Q: The target is a family 2 glycosyl transferase from Micrococcaceae: MPPLSVVIPCKDDGPFLERCLQALHSQTMAPLEIIVVDNNSTDNTAEIAQTYGARVLHEHVPGIAAAASAGYDAARGDVIARCDADSIPPSDWLERINLRFEQEPDLALLSGPGVFYGTGRIRSRLAGIAYIQAYFVLMAGAMGHWPPFGSNCAFRRQDWEQARTRVNRLDTGVHDDVDLGFALDPTRRTAYDPSLKVGISARALAGGADARLRFKRAFHTLGIHWRQLPPWERWKVTLQARRERRRRPSSKR

The starting minibinder is: DDDDEEEEKKMVKEIFKLMRKIMKAGEKPDPRDAKRLAELDRKLLGGDGPEEFLKQFDDVLKQ

The two are predicted to dock like this:
């Protein structure tokens, strides 16, 4: 059973982080460690993380990309499980992740959806589902494999080690999940599990300015990676790798 | 083998056409375009299909 490191980048989210850490302490399978990366918080974020026995890292370079990468660099487990400070993982989250990576040695990345909490309006719930599904569908099309989702994904530490020099951790204009997805070795297998659901805060649905910023970051990130490897050339690589995995002797009998 | 590659190339071309159409539509994309894109992603990448994505909408609407 591969040991798991949980990585949570955090800035000024103490109350959300507390609920996330409570959910992580009630897991059916304990992680090797929980790493909280404090990205210059001015509230009680670091104190809450320490109270819950998390390994606290301080990242002074501003932005979630720098904080997330610092956490991944520090992880000691064979698998890195990533969520956000406002994530509420189900009680079997880590057990299910661990089982998938144990059973599937060729798996590099596993992602699952978010389910918004904190809104009872049907319209907001439908909008949230549409938003998450659009992310997965559009980004899979853009990169030729299933993307990471910062509220709910996991990947092997060895795959991070190969990707770590290709991410743009100092660029505050990138979308860090999309950036990681492009940085991962495109020949490696990725999976999306729609049944592996994590609760996420409905605050992500608020405000047009936040949506415009996420959109802007996504376009910026696509521009960086598509200049290095154009979209069709990337799809050729991922499809060739998929065909080679189908031709392995163990699949033929 | 060459036939498989040519079929995959056609599907990837359709993926990029749908992505441009969805992004051009802004806040009001045609859900049929998103459904077709999800189907193409599943065919090329594997995993659970677009039916599972749509089930989440149905579950909310039945409440």
């Amino acid at each position: 059973m591969p040991p798991l490191s949980v990585v949570i980048p955090c800035k000024d989210d103490g109350p959300f982080l507390e609920r996330c850490l409570q959910a992580l302490h009630s897991q059916t399978m304990a992680p090797l460690e929980i790493i909280v990366v404090d990205n210059n918080s001015t509230d009680n974020t670091a104190e809450i993380a320490q109270t819950y026995g998390a390994r606290v890292l301080h990242e002074h370079v501003p932005g979630i990309a720098a904080a997330a990468s610092a956490g991944y660099d520090a992880a000691r487990g064979d698998v890195i499980a990533r969520c956000d400070a406002d994530s509420i993982p189900p009680s079997d989250w880590l057990e299910r992740i661990n089982l998938r990576f144990e059973q599937e040695p060729d798996l590099a990345l596993l992602s699952g959806p978010g389910v918004f909490y904190g809104t009872g309006r049907i319209r907001s719930r439908l909008a949230g589902i549409a938003y998450i599904q659009a992310y997965f569908v559009l980004m899979a099309g853009a990169m030729g494999h299933w993307p990471p989702f910062g509220s709910n994904c996991a990947f092997r530490r060895q795959d991070w080690e190969q990707a770590r020099t290709r991410v743009n951790r100092l660029d505050t204009g990138v979308h860090d999940d999309v950036d990681l997805g492009f940085a991962l070795d495109p020949t490696r297998r990725t999976a999306y599990d729609p049944s592996l659901k994590v609760g996420i805060s409905a605050r992500a649905l608020a405000g047009g300015a936040d949506a415009r910023l996420r959109f802007k970051r996504a376009f910026h990130t696509l521009g960086i990676h598509w200049r290095q490897l154009p979209p069709w050339e990337r799809w050729k690589v991922t499809l060739q790798a998929r065909r080679e995995r189908r031709r392995r002797p163990s699949s033929k009998r | 083998d060459d036939d498989d590659e040519e079929e995959e190339k056609k599907m990837v071309k359709e993926i990029f056409k749908l992505m441009r159409k969805i992004m051009k539509a802004g806040e009001k994309p045609d859900p049929r375009d998103a459904k077709r894109l999800a189907e193409l992603d599943r065919k090329l990448l594997g995993g659970d299909g677009p039916e599972e994505f749509l089930k989440q909408f149905d579950d909310v609407l039945k409440q």

A: Every structure and binding outcome here comes from computation, not experiment.

Q: Suppose the binder takes the replacement K9M. Would that be an upgrade for binding?

A: Yes, a predicted upgrade, and this mutant becomes the current lead. In the binder's first helix, Lys9 rests against target Trp232; Met9 keeps that contact and adds target Lys236. Binder Glu8 also gains a salt bridge to target Arg246. Removing a positive charge beside this basic stretch of the target may be what helps.

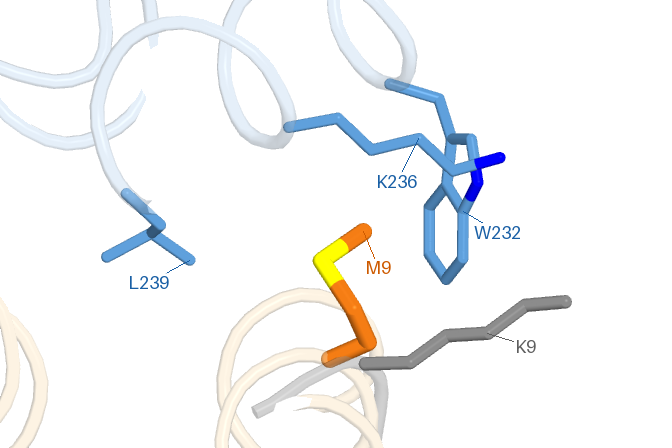
K9M is shown with the old side chain gray, the new one orange, and target Trp232, Lys236 and Leu239 blue. Only one of the repeated predictions is pictured each time, with dashes for its possible hydrogen bonds; the text goes by what most predictions agree on, which may be fewer bonds.

Q: How does L44I alter the interaction with the target?

A: The predicted interaction is greatly diminished, so Leu44 stays. From the binder's second helix, leucine reaches target Trp235 and Leu239. Isoleucine keeps the backbone hydrogen bond to target Arg242 but loses Leu239, suggesting that branching nearer the backbone fits poorly here.

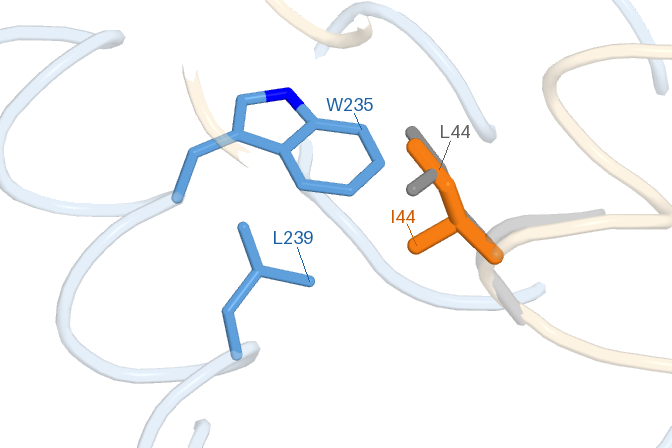
L44I is shown beside target Trp235 and Leu239.

Q: Will V12Q let the binder engage the target more strongly?

A: No, far less strongly in the prediction. Binder Val12, in the first helix, nestles against target Trp232 and Trp235. The mutant cannot be placed reliably, so its contacts are unknown, but a longer, polar side chain plausibly suits these rings less than compact valine does.

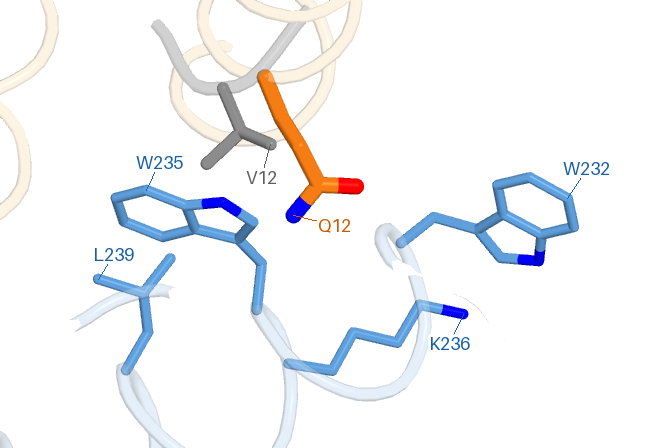
V12Q is shown with target Trp232, Trp235, Lys236 and Leu239.

Q: Does E5Q together with V12F weaken the interaction?

A: Yes, it is predicted to weaken it severely, leaving no dependable model of the complex. Glutamine cannot form the salt bridge that binder Glu5 makes with target Arg243, and phenylalanine may crowd the target tryptophans. Neither replacement can be blamed alone.

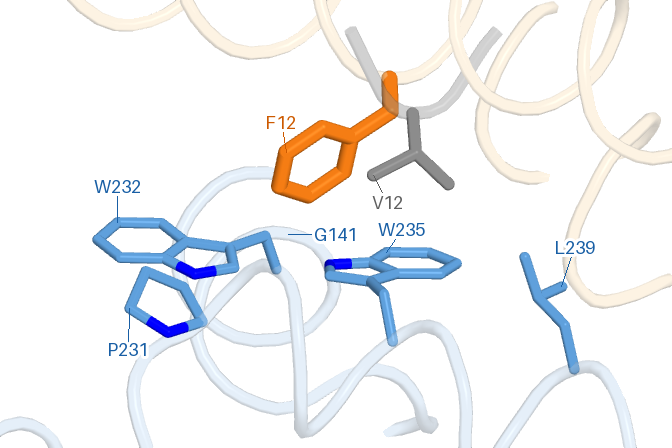
V12F is shown with target Gly141, Pro231, Trp232, Trp235 and Leu239.

Q: Would swapping in E5D be an upgrade?

A: No, a predicted downgrade. Early in the binder's first helix, Asp5 keeps the salt bridge to target Arg243 but loses glutamate's packing against it. Binder Asp1 gains a bridge to target Arg247, yet the shorter reach at position 5 seems to cost more.

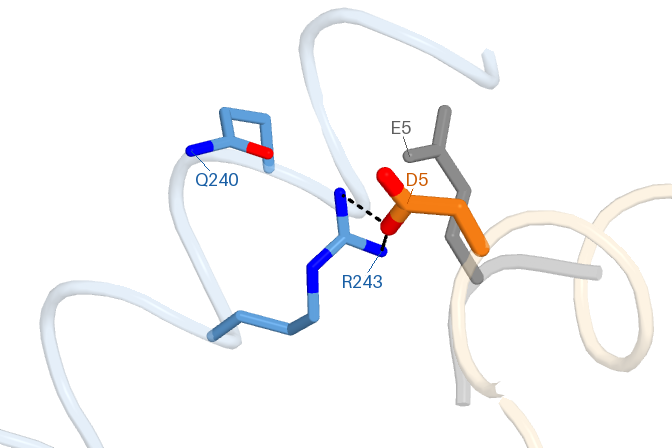
E5D is shown near target Gln240 and Arg243.

Q: How do R42F and K43A together alter the interaction?

A: The modelled interaction is enhanced, and both join the current lead. In the binder's second helix, Arg42 only grazes target Trp146, whereas Phe42 lies against Trp146 and Tyr192. Binder Lys43 has no lasting contact, and Ala43 just brushes target Arg242. Binder Asp48 also gains a salt bridge to target Arg100, while the third helix loses some packing. Aromatic contact and reduced positive charge could both help, but the replacements' contributions cannot be separated.

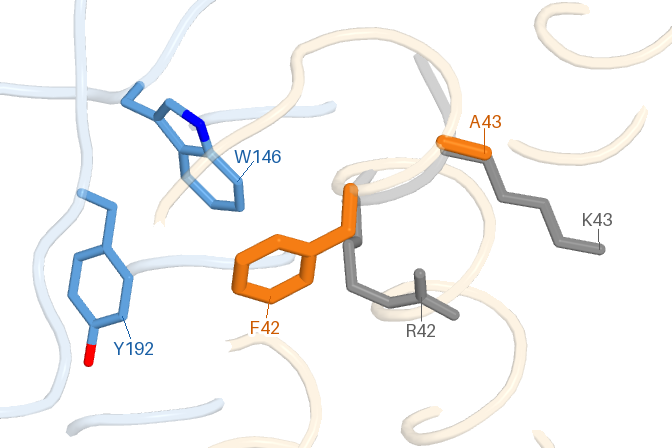
R42F and K43A are shown with target Trp146 and Tyr192.

Q: Will Q56I make the binder engage more strongly?

A: Yes, more strongly by prediction, and it is carried forward. Gln56, in the binder's third helix, only skims target Ile129 and Gln133. Ile56 settles against both and against Ala130, so a hydrophobic side chain appears to suit this largely nonpolar face of a target helix.

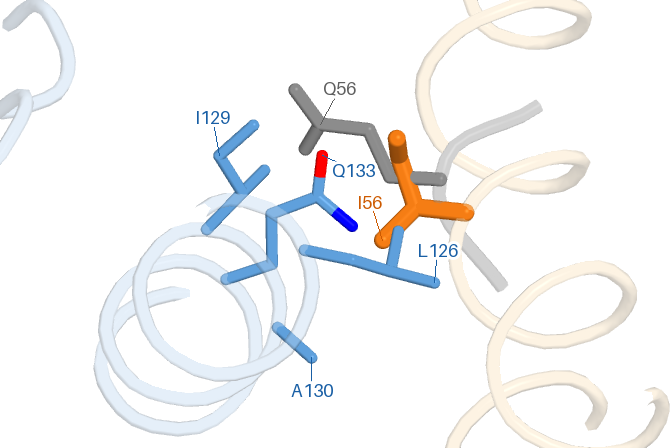
Q56I is shown with target Leu126, Ile129, Ala130 and Gln133.

Q: Does D41N weaken the interaction?

A: No, the computed interaction is essentially unaffected, and the current lead keeps Asp41. This second-helix residue lightly touches the target around Val137 and Trp146. Asparagine can donate a hydrogen bond and makes one to the backbone of Val137, without evident benefit.

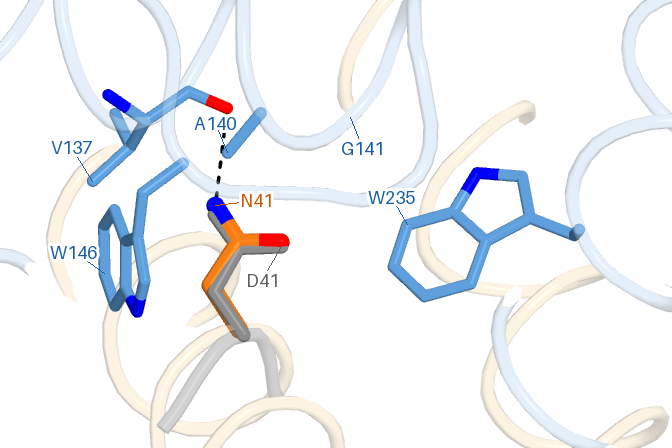
D41N is shown among target Val137, Ala140, Gly141, Trp146 and Trp235.

Q: Suppose V12P and I15L go in together. Is that an upgrade?

A: No, a large predicted downgrade. Binder Leu15 touches target Gly141 and Trp235 just as isoleucine does. Binder Pro12 keeps Trp235, but it and neighboring Lys13 both lose target Trp232. Proline may distort the first helix, though a cost from I15L cannot be excluded.

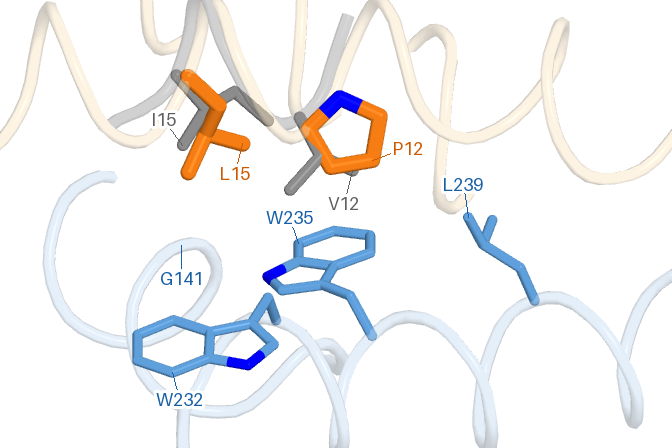
V12P and I15L are shown with target Gly141, Trp232, Trp235 and Leu239.

Q: What does G46R do to the interaction?

A: It diminishes the predicted interaction. Gly46, in the loop after the binder's second helix, makes a backbone hydrogen bond to target Trp146. Arg46 loses that bond and leans on target Arg242, bringing its positive charge near both Arg242 and Arg246. Repulsion and the loss of glycine's flexibility are both plausible causes.

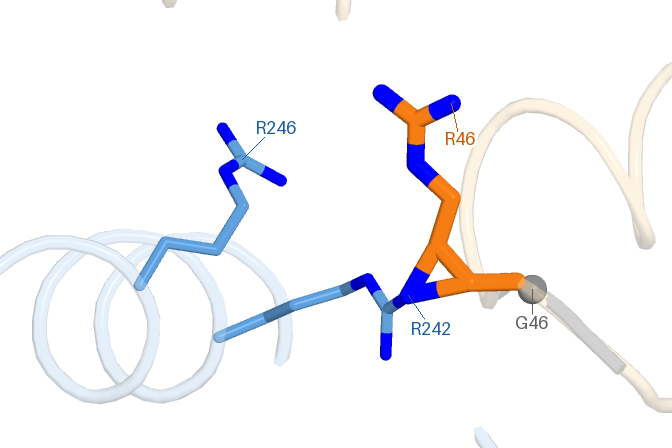
G46R is shown beside target Arg242 and Arg246.

Q: Will the binder engage more strongly with M9E?

A: No, about as strongly in the model, so Met9 stays. Binder Glu9 loses target Lys236 and hardly reaches Trp232. Methionine's packing thus seems dispensable, consistent with the earlier gain coming from removing lysine.

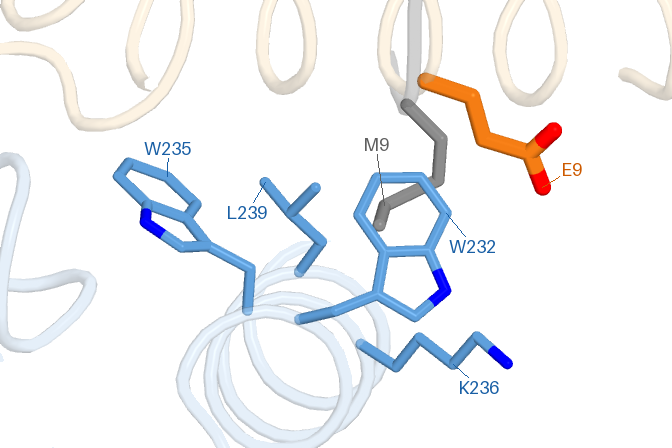
M9E is shown with target Trp232, Trp235, Lys236 and Leu239.

Q: Is the interaction weakened by V60L?

A: No, predicted binding is essentially unchanged, and Val60 remains. In the binder's third helix, valine already meets target Leu126. Leucine also reaches target Ala130, but the added contact brings no clear advantage.

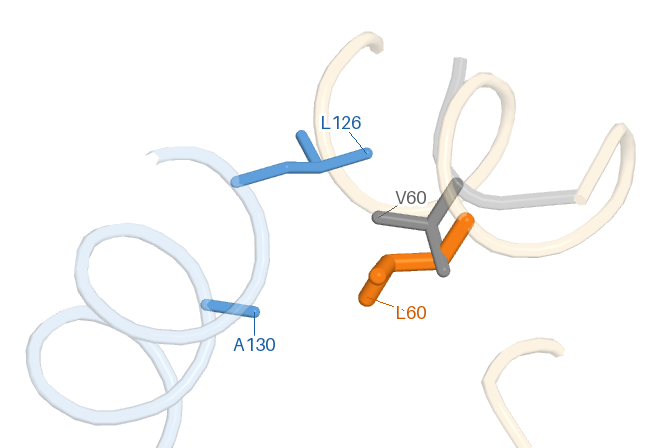
V60L is shown beside target Leu126 and Ala130.

Q: Would K13Y with D48F be an upgrade for binding?

A: No, a steep downgrade is predicted. Binder Tyr13 lies against target Trp232, as lysine does. In the binder's loop, Phe48 touches target Asp193 and Pro194 but gives up aspartate's salt bridge to Arg100. Binder Gly46 also loses its hydrogen bond to target Trp146. Disrupted loop anchoring could explain the drop, although K13Y may contribute.

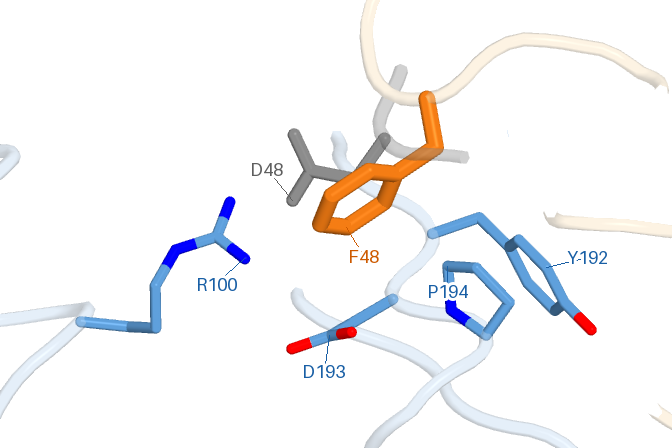
D48F is shown with target Arg100, Tyr192, Asp193 and Pro194.

Q: How does L45F change the interaction?

A: The computed interaction is diminished. Leu45, ending the binder's second helix, fits against target Gly144, His145, Trp146 and Trp235, with a backbone hydrogen bond to Arg242. Phenylalanine keeps all of these and adds target Ala140, so the contacts do not explain the decline.

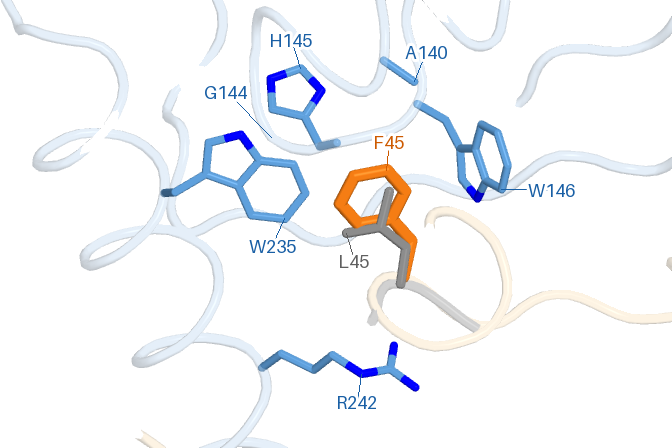
L45F is shown among target Ala140, Gly144, His145, Trp146, Trp235 and Arg242.

Q: Will D4H let the binder hold the target more strongly?

A: No, it is expected to hold about as strongly, and Asp4 stays. Near the start of the binder, aspartate makes only glancing contact with target Arg243 and histidine has no consistent partner, so little seems to be at stake.

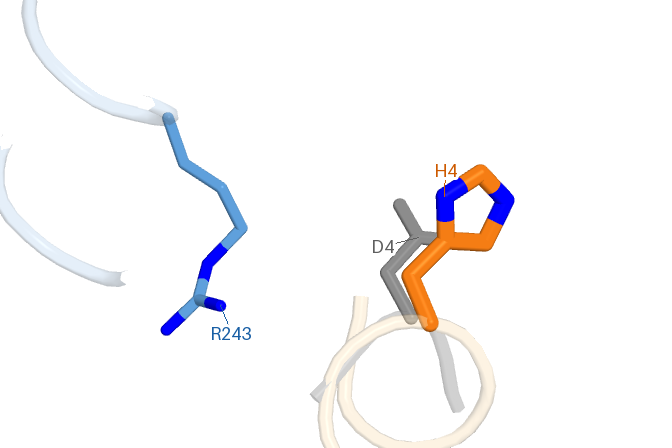
D4H is shown near target Arg243.

Q: Does E8P weaken the interaction?

A: Yes, it weakens the modelled interaction. Binder Glu8 forms salt bridges with target Arg243 and Arg246, while Pro8 merely brushes target Leu239. Losing that charge pairing probably matters, and proline may also unsettle the first helix.

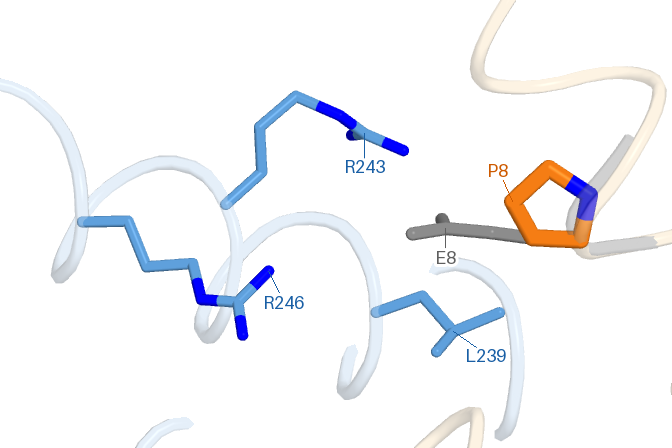
E8P is shown with target Leu239, Arg243 and Arg246.

Q: Which design comes out best overall?

A: The mutant carrying K9M, R42F, K43A and Q56I, which has a confidently modelled interface and is predicted to bind far better than the start.

Its sequence is: DDDDEEEEMKMVKEIFKLMRKIMKAGEKPDPRDAKRLAELDFALLGGDGPEEFLKIFDDVLKQ

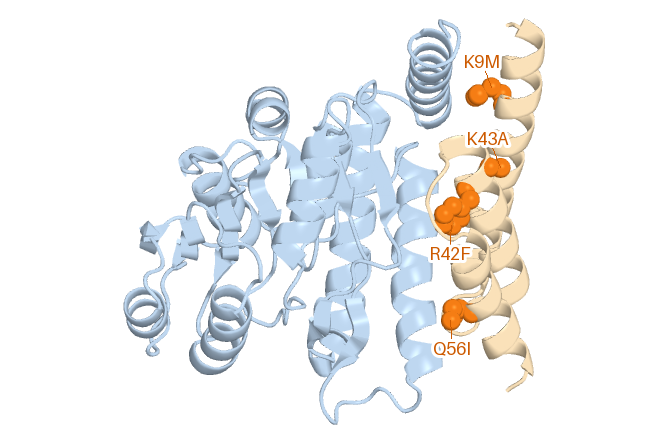
The final complex shows the target in pale blue and the binder in pale orange, with side chains that differ from the start as orange spheres.

Q: What does this target want from a binder?

A: The predictions favor a closely fitted hydrophobic center. Binder Val12, Ile15 and Phe16 cover the target's Trp232 and Trp235 patch, Leu44 and Leu45 meet Trp235 and its surroundings, and Met19, Ile22 and Leu37, never varied here, gather at target Leu138. They also favor binder Ile56 against target Ile129, and the pairing of Phe42 with Ala43, with the ring on target Trp146 and Tyr192.

Around that center, they favor binder glutamates at 5 and 8 facing the target's arginine-rich helix, methionine or glutamate over lysine at 9, glycine at 46, and probably aspartate at 48 for target Arg100. They disfavor glutamine at 12, isoleucine at 44, phenylalanine at 45, arginine at 46 and proline in the first helix's contact face. Extra contacts alone, as at 41, 45 and 60, do not ensure better predicted binding.